# Shaping a nanobody against a thiamine-binding domain protein

The target is a thiamine-binding protein domain-containing protein from Bacillota, and the sequence used here may be just one domain of it. The binder is a 113-residue nanobody.

Target sequence: MPVVEVKVLPIGTDEASISSYIRDCYAIADSAIGVNVTLTPTSTILEGSLANIFPVVEAMHRSPFYHGADRVVTTMTIDDRQDKPLDMVSLVTSVISDDALL

Starting nanobody: EVQLVESGGGVVQPGGSLRLSCVASRIIISKNEMAWYRQTPGNQRDWLATIFSGGILSYADSVKGRFTVSRDNAKNTVYLQMNSLRPEDTALYYCRDDDNDYWGQGTLVTVSS

Co-folded model of the target and the binder:
């Protein structure tokens, strides 16, 4: 499941507007269906499908303009694994069964 | 030419509800960032709500919980559902295509007893 780190940097705003940006960006991310959100001191971590994440990042990028930013720089890092997490019950069951001799 | 046409404004009592419509012609708005604004005489336009291209919604604090923006792509229309209306919601209401900088002409909402 993809994990995406997003950093949204609004430029041309004062300190009073910064908390507005953070609050609105988090609200946007937290409202998204199929996306798990974690706020860190420097970024927002999104977990879900890319199809669900990309619209969230677009909205997070656009949001500061409504709060008075002149420019926004947004960085995203996509860590995308094709590995499936193994269910411990399923793994143990397959190892204990008749196939466990391999 | 491209047009955005708002409708659904009118006179309503405090606590009432209205639904505004913004119908687009000669532009497809289904993937556009569409927003609602309002303006009172002598003031600048205030942002109210946005529907982003992916369907994500954002609201100004002054209307959060009372107003809901939505979109019907088959009708090329954006809506603003306004509930629990107050006299201070009296304004000229505009829709805007924020991707292309097109404005409608506005629809008047008056909230008075």
């Amino acid at each position: 499941m993809p994990v995406v780190e997003v950093k949204v940097l609004p430029i041309g705003t004062d300190e009073a507007s910064i908390s507005s940006y953070i609050r609105d960006c988090y609200a946007i991310a937290d409202s998204a269906i199929g996306v798990n959100v974690t706020l860190t001191p420097t970024s927002t971590i999104l977990e879900g499908s890319l199809a669900n994440i990309f619209p969230v990042v677009e909205a997070m990028h656009r949001s500061p303009f409504y709060h008075g930013a002149d420019r926004v720089v947004t960085t995203m890092t996509i860590d995308d694994r094709q590995d499936k997490p193994l269910d411990m019950v399923s793994l143990v069951t397959s190892v204990i069964s008749d196939d466990a001799l391999l | 030419e491209v047009q955005l046409v708002e409708s659904g404004g009118g006179v309503v009592q405090p606590g009432g509800s209205l639904r505004l419509s913004c119908v687009a012609s000669r532009i497809i708005i289904s993937k556009n960032e569409m927003a609602w604004y309002r303006q009172t005489p002598g003031n600048q336009r205030d942002w109210l709500a946005t529907i982003f291209s992916g369907g994500i919604l954002s609201y100004a604090d002054s209307v959060k919980g009372r107003f809901t923006v939505s979109r019907d792509n088959a009708k090329n229309t954006v809506y603003l559902q306004m509930n629990s209306l107050r006299p201070e919601d009296t304004a000229l209401y505009y829709c805007r295509d924020d991707d292309n900088d097109y404005w409608g002409q506005g629809t008047l909402v008056t909230v008075s007893s």

The site is mostly helical, taking in the target's Asp24, Ile28 and Ser31, the loop residue Ala32, and a stretch from Phe54 to His67. Numbering runs sequentially along each chain rather than following an antibody scheme.

Every structure and binding effect described here is predicted, not measured. Each round changes the parent sequence, meaning the best design up to that point, and is compared with it.

## Round 1: Lys31Gly/Gly55Asp

Does the Lys31Gly/Gly55Asp variant represent an improvement in binding to the target?

Result: No; predicted binding is about the same, and the parent stays.

Neither binder position 31, in CDR1, nor 55, in CDR2, holds a steady contact before or after, which probably explains the tolerance. Elsewhere the binder gains packing against the target's His67 and Ile28, but its Ser53 loses a hydrogen bond to the target's Glu58, and its Asp99 comes near that same negative charge.

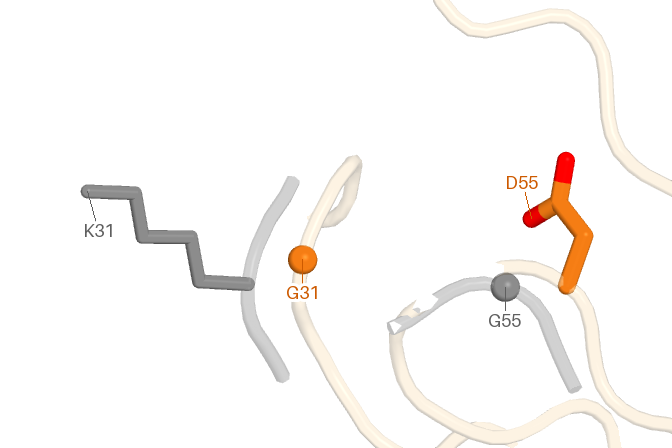
Lys31Gly/Gly55Asp, with no target residue near enough to draw; close-ups show old side chains in gray, new ones in orange and target residues in blue. These views use one predicted model apiece and draw its polar contacts as dashes; the text follows the consensus of the predictions, so the two can differ.

## Round 2: Thr50Ile/Ser58Pro

Verdict on Thr50Ile/Ser58Pro?

Result: Strongly detrimental to predicted binding, so the pair is dropped.

In the parent's CDR2, Thr50 packs against the target's Tyr66 and hydrogen-bonds to it, while Ser58 only grazes the target's Ile28. The variant has no reliable bound model. Isoleucine adds bulk and proline restricts the backbone, so either could be responsible.

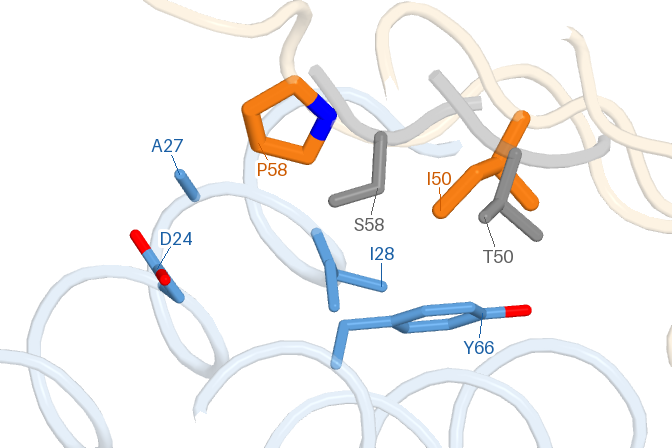
Thr50Ile/Ser58Pro beside the target's Asp24, Ala27, Ile28 and Tyr66.

## Round 3: Phe52Asn/Ile56Val

Would Phe52Asn/Ile56Val be a gain or a loss for binding to the target?

Result: Neither one, by prediction, and the parent is retained.

The binder's Phe52, in CDR2, lies against the target's Ile28, Ala59, Arg62 and Tyr66. Asparagine trades that packing for a hydrogen bond to the backbone of the target's Pro55. Valine at binder position 56 keeps isoleucine's contacts with the target's Pro55, Val56 and Ala59.

Other contacts shift, including a new salt bridge from the binder's Asp99 to the target's Arg62. Such polar gains may offset the missing ring.

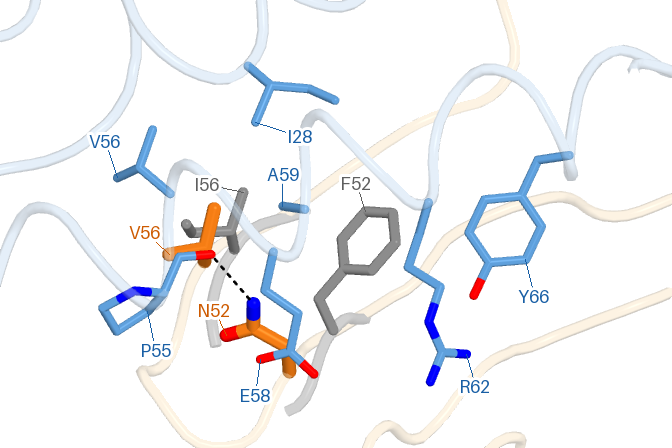
Phe52Asn/Ile56Val among target residues including Ile28, Pro55, Val56, Ala59 and Arg62.

## Round 4: Thr50Ser

Does the Thr50Ser variant represent an improvement in binding to the target?

Result: No, a large predicted regression, and threonine stays.

Serine retains a hydroxyl that could bond to the target's Tyr66, yet the binder no longer settles into a dependable pose. Only a methyl group is missing, which suggests that threonine's branched shape against the ring matters more than its hydroxyl.

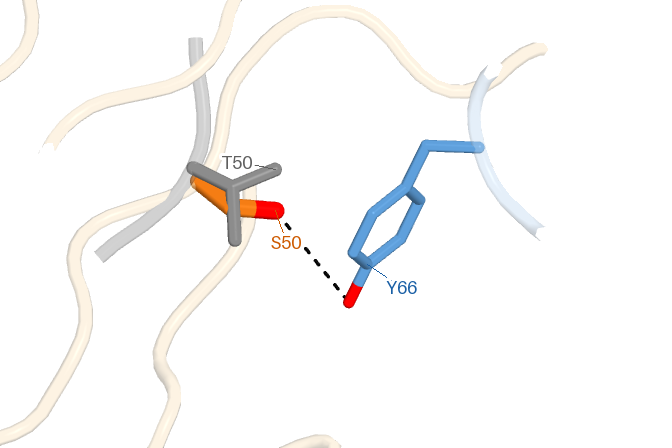
Thr50Ser next to the target's Tyr66.

## Round 5: Glu33Gln/Thr50Tyr

Verdict on Glu33Gln/Thr50Tyr?

Result: Highly detrimental in the prediction; neither change is kept.

The binder's Glu33, in CDR1, forms a salt bridge with the target's Arg62, hydrogen-bonds to its Tyr66 and packs against both. Glutamine removes the charge, while tyrosine puts a large ring in place of the compact Thr50. No trustworthy complex emerges, and the two effects cannot be separated.

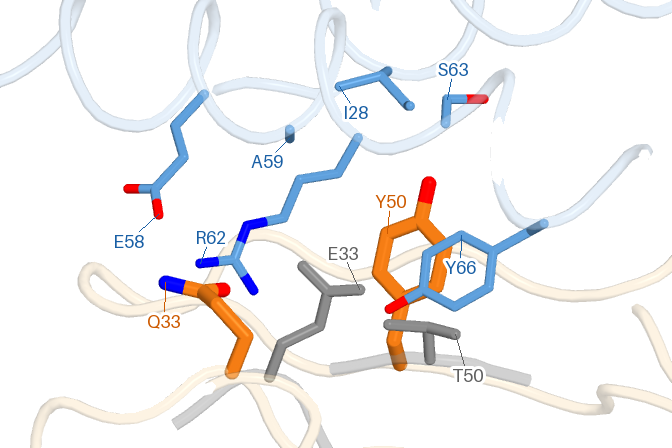
Glu33Gln/Thr50Tyr near target residues including Glu58, Arg62, Ser63 and Tyr66.

## Round 6: Thr50Tyr/Ser58Asn

Would Thr50Tyr/Ser58Asn be a gain or a loss for binding to the target?

Result: A heavy predicted loss, leaving the parent in place.

The binder's Glu33 is intact this time, yet its placement on the target is again uncertain. Suspicion falls on the shared tyrosine, which may crowd the target's Tyr66 where threonine fitted, although Ser58Asn could contribute.

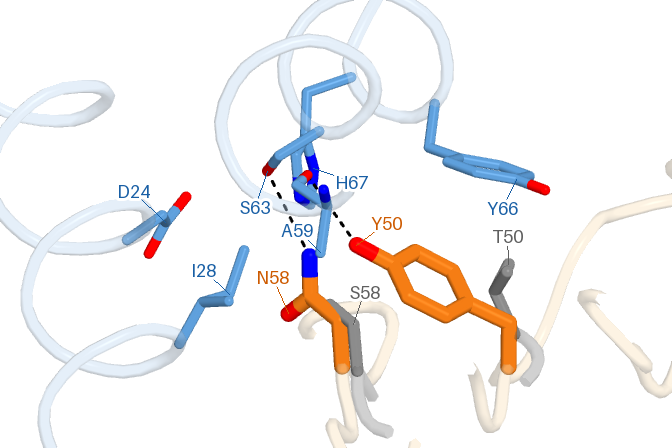
Thr50Tyr/Ser58Asn with the target's Asp24, Ile28, Ala59, Ser63, Tyr66 and His67.

## Round 7: Ser58Trp

Does the Ser58Trp variant represent an improvement in binding to the target?

Result: Yes, a predicted improvement, and this becomes the parent sequence.

Where the binder's serine scarcely reaches the target's Ile28, tryptophan spreads across Asp24, Ile28, Ser63, Tyr66 and His67. Its broad ring system seems to cover helical surface that serine leaves unused. That apparently outweighs the loss of contact between the binder's Phe52 and the target's Tyr66.

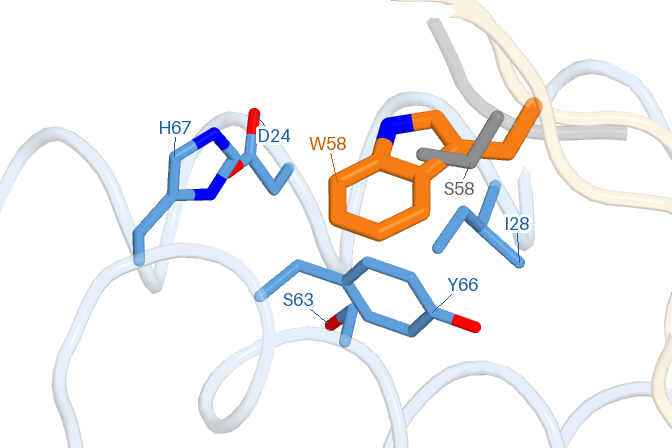
Ser58Trp against the target's Asp24, Ile28, Ser63, Tyr66 and His67.

## Round 8: Glu33His

Verdict on Glu33His?

Result: Detrimental to modelled binding, so glutamate remains.

Histidine still touches the target's Arg62 and adds packing and a hydrogen bond with its Glu58. However, glutamate's salt bridge to Arg62 and contacts with Tyr66 are gone. The binder's Trp58 also slips off the target's Ser63 and Tyr66, though its Phe52 regains Tyr66. The carboxylate probably helps seat the surrounding interface as well as pairing with a positive charge.

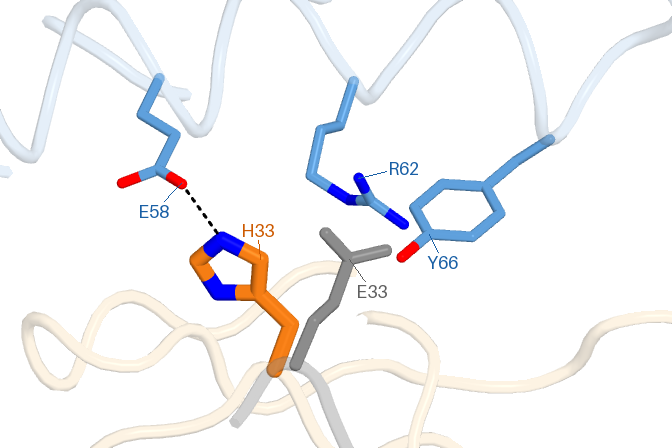
Glu33His beside the target's Glu58, Arg62 and Tyr66.

## Round 9: Ala35Arg/Gly54Met

Would Ala35Arg/Gly54Met be a gain or a loss for binding to the target?

Result: A large loss is predicted, and the pair is discarded.

The binder's Ala35, in CDR1, just brushes the target's Tyr66, and its Gly54, in CDR2, just brushes Pro55 and Glu58. With both enlarged, no convincing pose is found. Arginine may be too large for the space beside Tyr66, but neither change is tested alone.

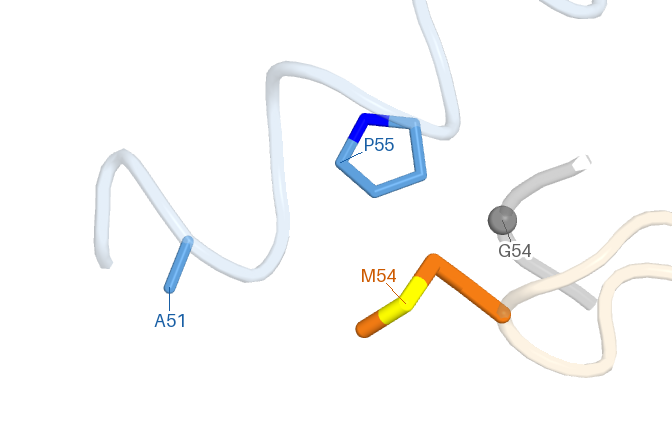
The Gly54Met change near the target's Ala51 and Pro55.

## Round 10: Phe52Tyr

Does the Phe52Tyr variant represent an improvement in binding to the target?

Result: No, a severe predicted regression; phenylalanine is retained.

The parent's ring rests against the target's Ile28, Ala59 and Arg62, and adding a hydroxyl leaves the complex without a credible model. Polarity alone is an unlikely cause, since asparagine is tolerated here in round 3. More plausibly, the longer side chain has no room.

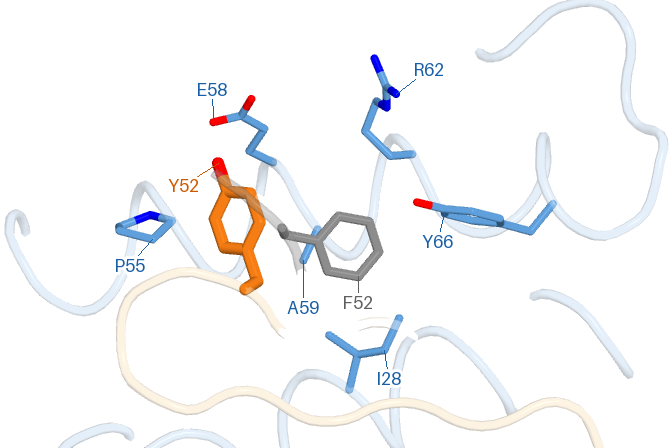
Phe52Tyr among target residues including Ile28, Ala59, Arg62 and Tyr66.

## Round 11: Glu33Asp/Thr50Tyr

Verdict on Glu33Asp/Thr50Tyr?

Result: Sharply detrimental by prediction, and the parent stands.

Aspartate keeps the binder's negative charge but has less reach toward the target's Arg62 and Tyr66. The pose is unresolved, as in every variant carrying Thr50Tyr. That pattern points to the tyrosine and leaves aspartate's own effect unknown.

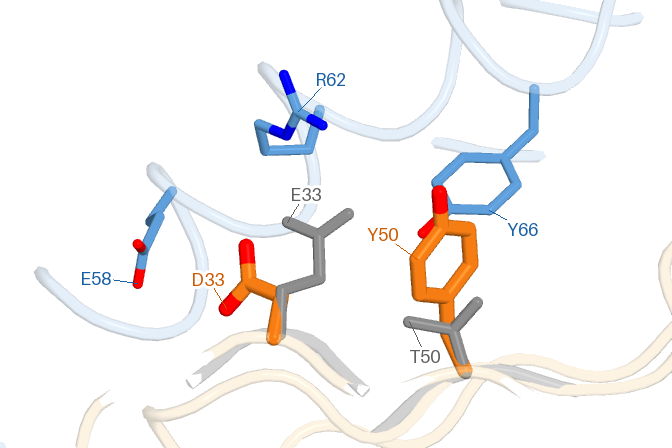
Glu33Asp/Thr50Tyr laid onto the parent's pose, with the target's Glu58, Arg62 and Tyr66.

## Round 12: Ser53Arg/Gly54Arg

Would Ser53Arg/Gly54Arg be a gain or a loss for binding to the target?

Result: A predicted gain, and both changes enter the parent sequence.

At CDR2 position 53, serine's hydrogen bond to the target's Glu58 becomes a salt bridge. At 54, arginine packs against the target's Pro55, which glycine hardly touches. Arginine plausibly suits this patch by offering a positive tip to the acid and a hydrocarbon stem to the proline.

The binder's framework Asp61 also pairs with the target's Arg23. Because the arginines arrive together, neither can take the credit alone.

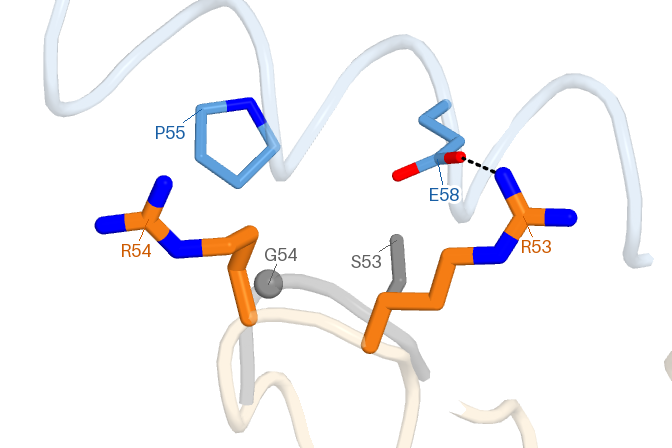
Ser53Arg/Gly54Arg facing the target's Pro55 and Glu58.

## Round 13: Ile56Val

Does the Ile56Val variant represent an improvement in binding to the target?

Result: No; computed binding is neither better nor worse, so isoleucine stays.

Both binder side chains pack against the target's Pro55, Val56 and Ala59. This nonpolar patch appears satisfied by either branched hydrocarbon, with little need for isoleucine's extra carbon.

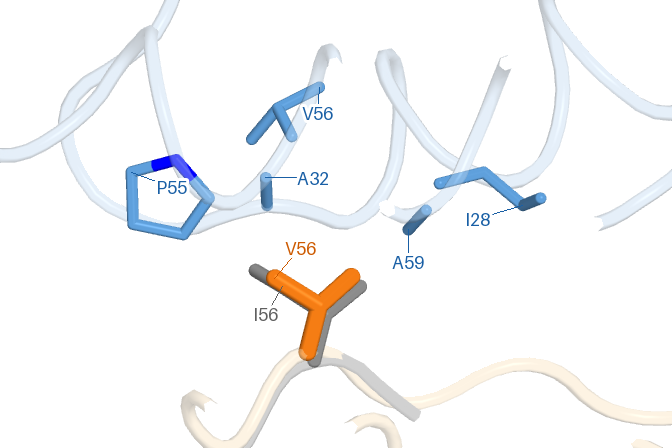
Ile56Val near target residues including Pro55, Val56 and Ala59.

## Round 14: Ile56Arg

Verdict on Ile56Arg?

Result: Very detrimental to predicted binding, and the change is rejected.

With arginine replacing the isoleucine that covers the target's Pro55, Val56 and Ala59, no bound arrangement can be assigned with confidence. A long, charged side chain probably fits poorly on this hydrophobic surface, which offers no acid to pair with.

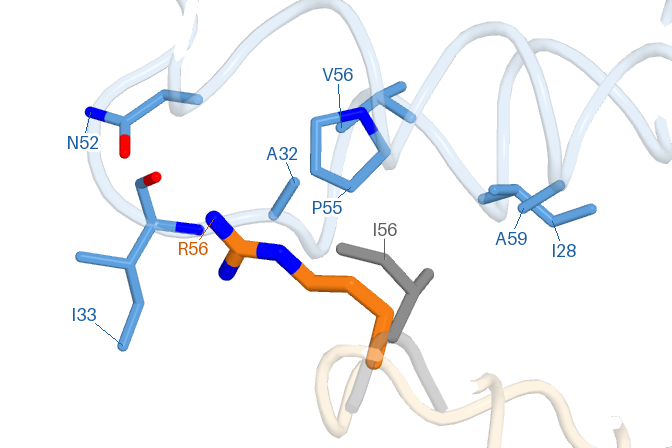
Ile56Arg laid onto the parent's pose, with target residues including Ile28, Pro55, Val56 and Ala59.

## Round 15: Thr50Val

Would Thr50Val be a gain or a loss for binding to the target?

Result: Neither one in the model, and threonine is kept.

Valine gives up the hydrogen bond to the target's Tyr66 but still packs against it, while a few contacts elsewhere shift. It closely matches threonine's shape. Since the smaller serine and the variants with larger residues fare much worse, albeit in earlier parents, size and branching seem to govern binder position 50.

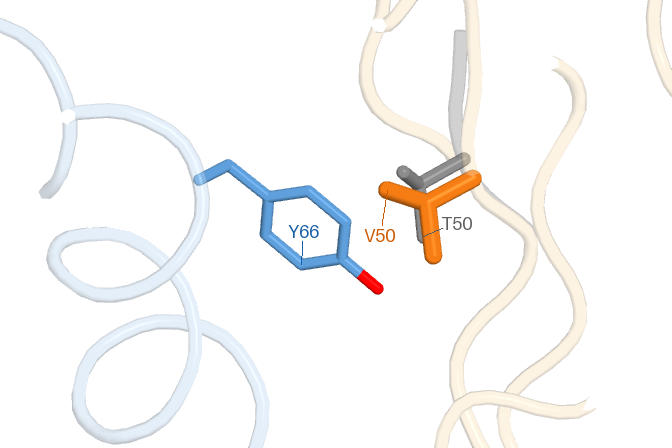
Thr50Val next to the target's Tyr66.

## Round 16: Asp98Ser

Does the Asp98Ser variant represent an improvement in binding to the target?

Result: Yes, an improvement in predicted binding, and serine is carried forward.

At this CDR3 position, serine preserves the hydrogen bond to the target's Tyr66 but loses aspartate's packing against it. The binder's Ala35 now packs against Tyr66 and its Arg53 against the target's Glu58, while the Asp61 bridge to the target's Arg23 disappears. A smaller, neutral partner may let Tyr66 settle more comfortably, though the contacts alone do not establish why.

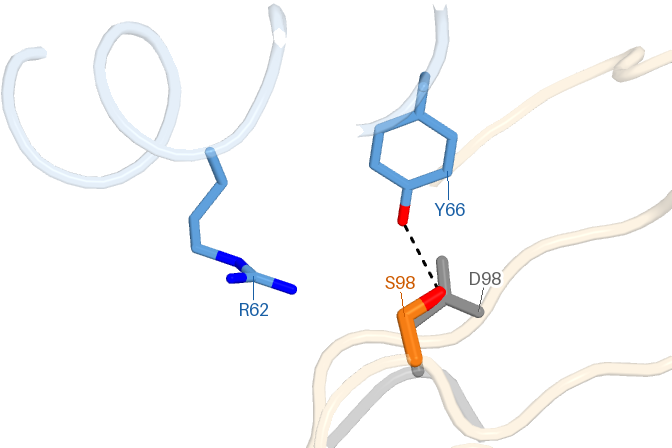
Asp98Ser beside the target's Arg62 and Tyr66.

## What this target wants from a binder

The best design overall combines Ser53Arg/Gly54Arg/Ser58Trp/Asp98Ser. It is predicted to bind far better than the starting nanobody, and its interface is modelled with confidence.

Final nanobody: EVQLVESGGGVVQPGGSLRLSCVASRIIISKNEMAWYRQTPGNQRDWLATIFRRGILWYADSVKGRFTVSRDNAKNTVYLQMNSLRPEDTALYYCRDSDNDYWGQGTLVTVSS

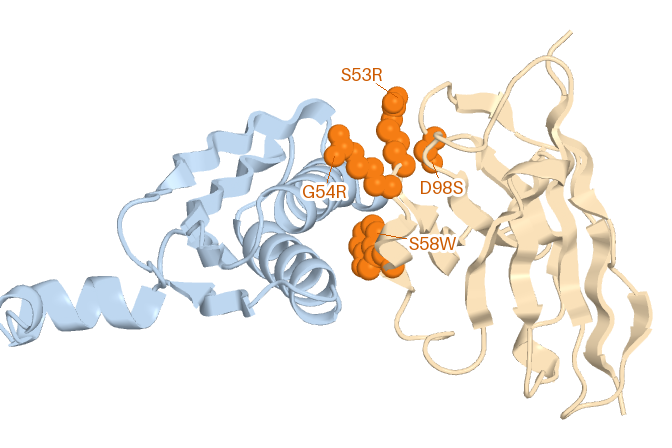
The final complex, with the target in pale blue, the binder in pale orange and side chains that differ from the start as orange spheres.

The predictions favor a close fit around the target's Tyr66. The binder's Glu33, Thr50 and Ser98 hydrogen-bond to it, while Ala35 and the framework residues Tyr37 and Trp47 add packing. Binder position 50 prefers a small branched residue, threonine or valine, and 98 does better with serine than aspartate.

They also favor nonpolar cover along the target's helices: tryptophan at binder position 58 to span Asp24, Ile28, Ser63, Tyr66 and His67, and isoleucine or valine at 56 over Pro55, Val56 and Ala59. Phenylalanine fits at 52, although asparagine is tolerated alongside Ile56Val. Complementary charges complete the modelled interface, with the binder's Glu33 meeting the target's Arg62, and its Arg53 and Arg54 both meeting the target's Glu58.

In the binder, the predictions argue against histidine at 33, serine at 50, tyrosine at 52 and arginine at 56. Bulky residues at 35 or 50 and proline at 58 also look risky, though that evidence comes only from paired changes.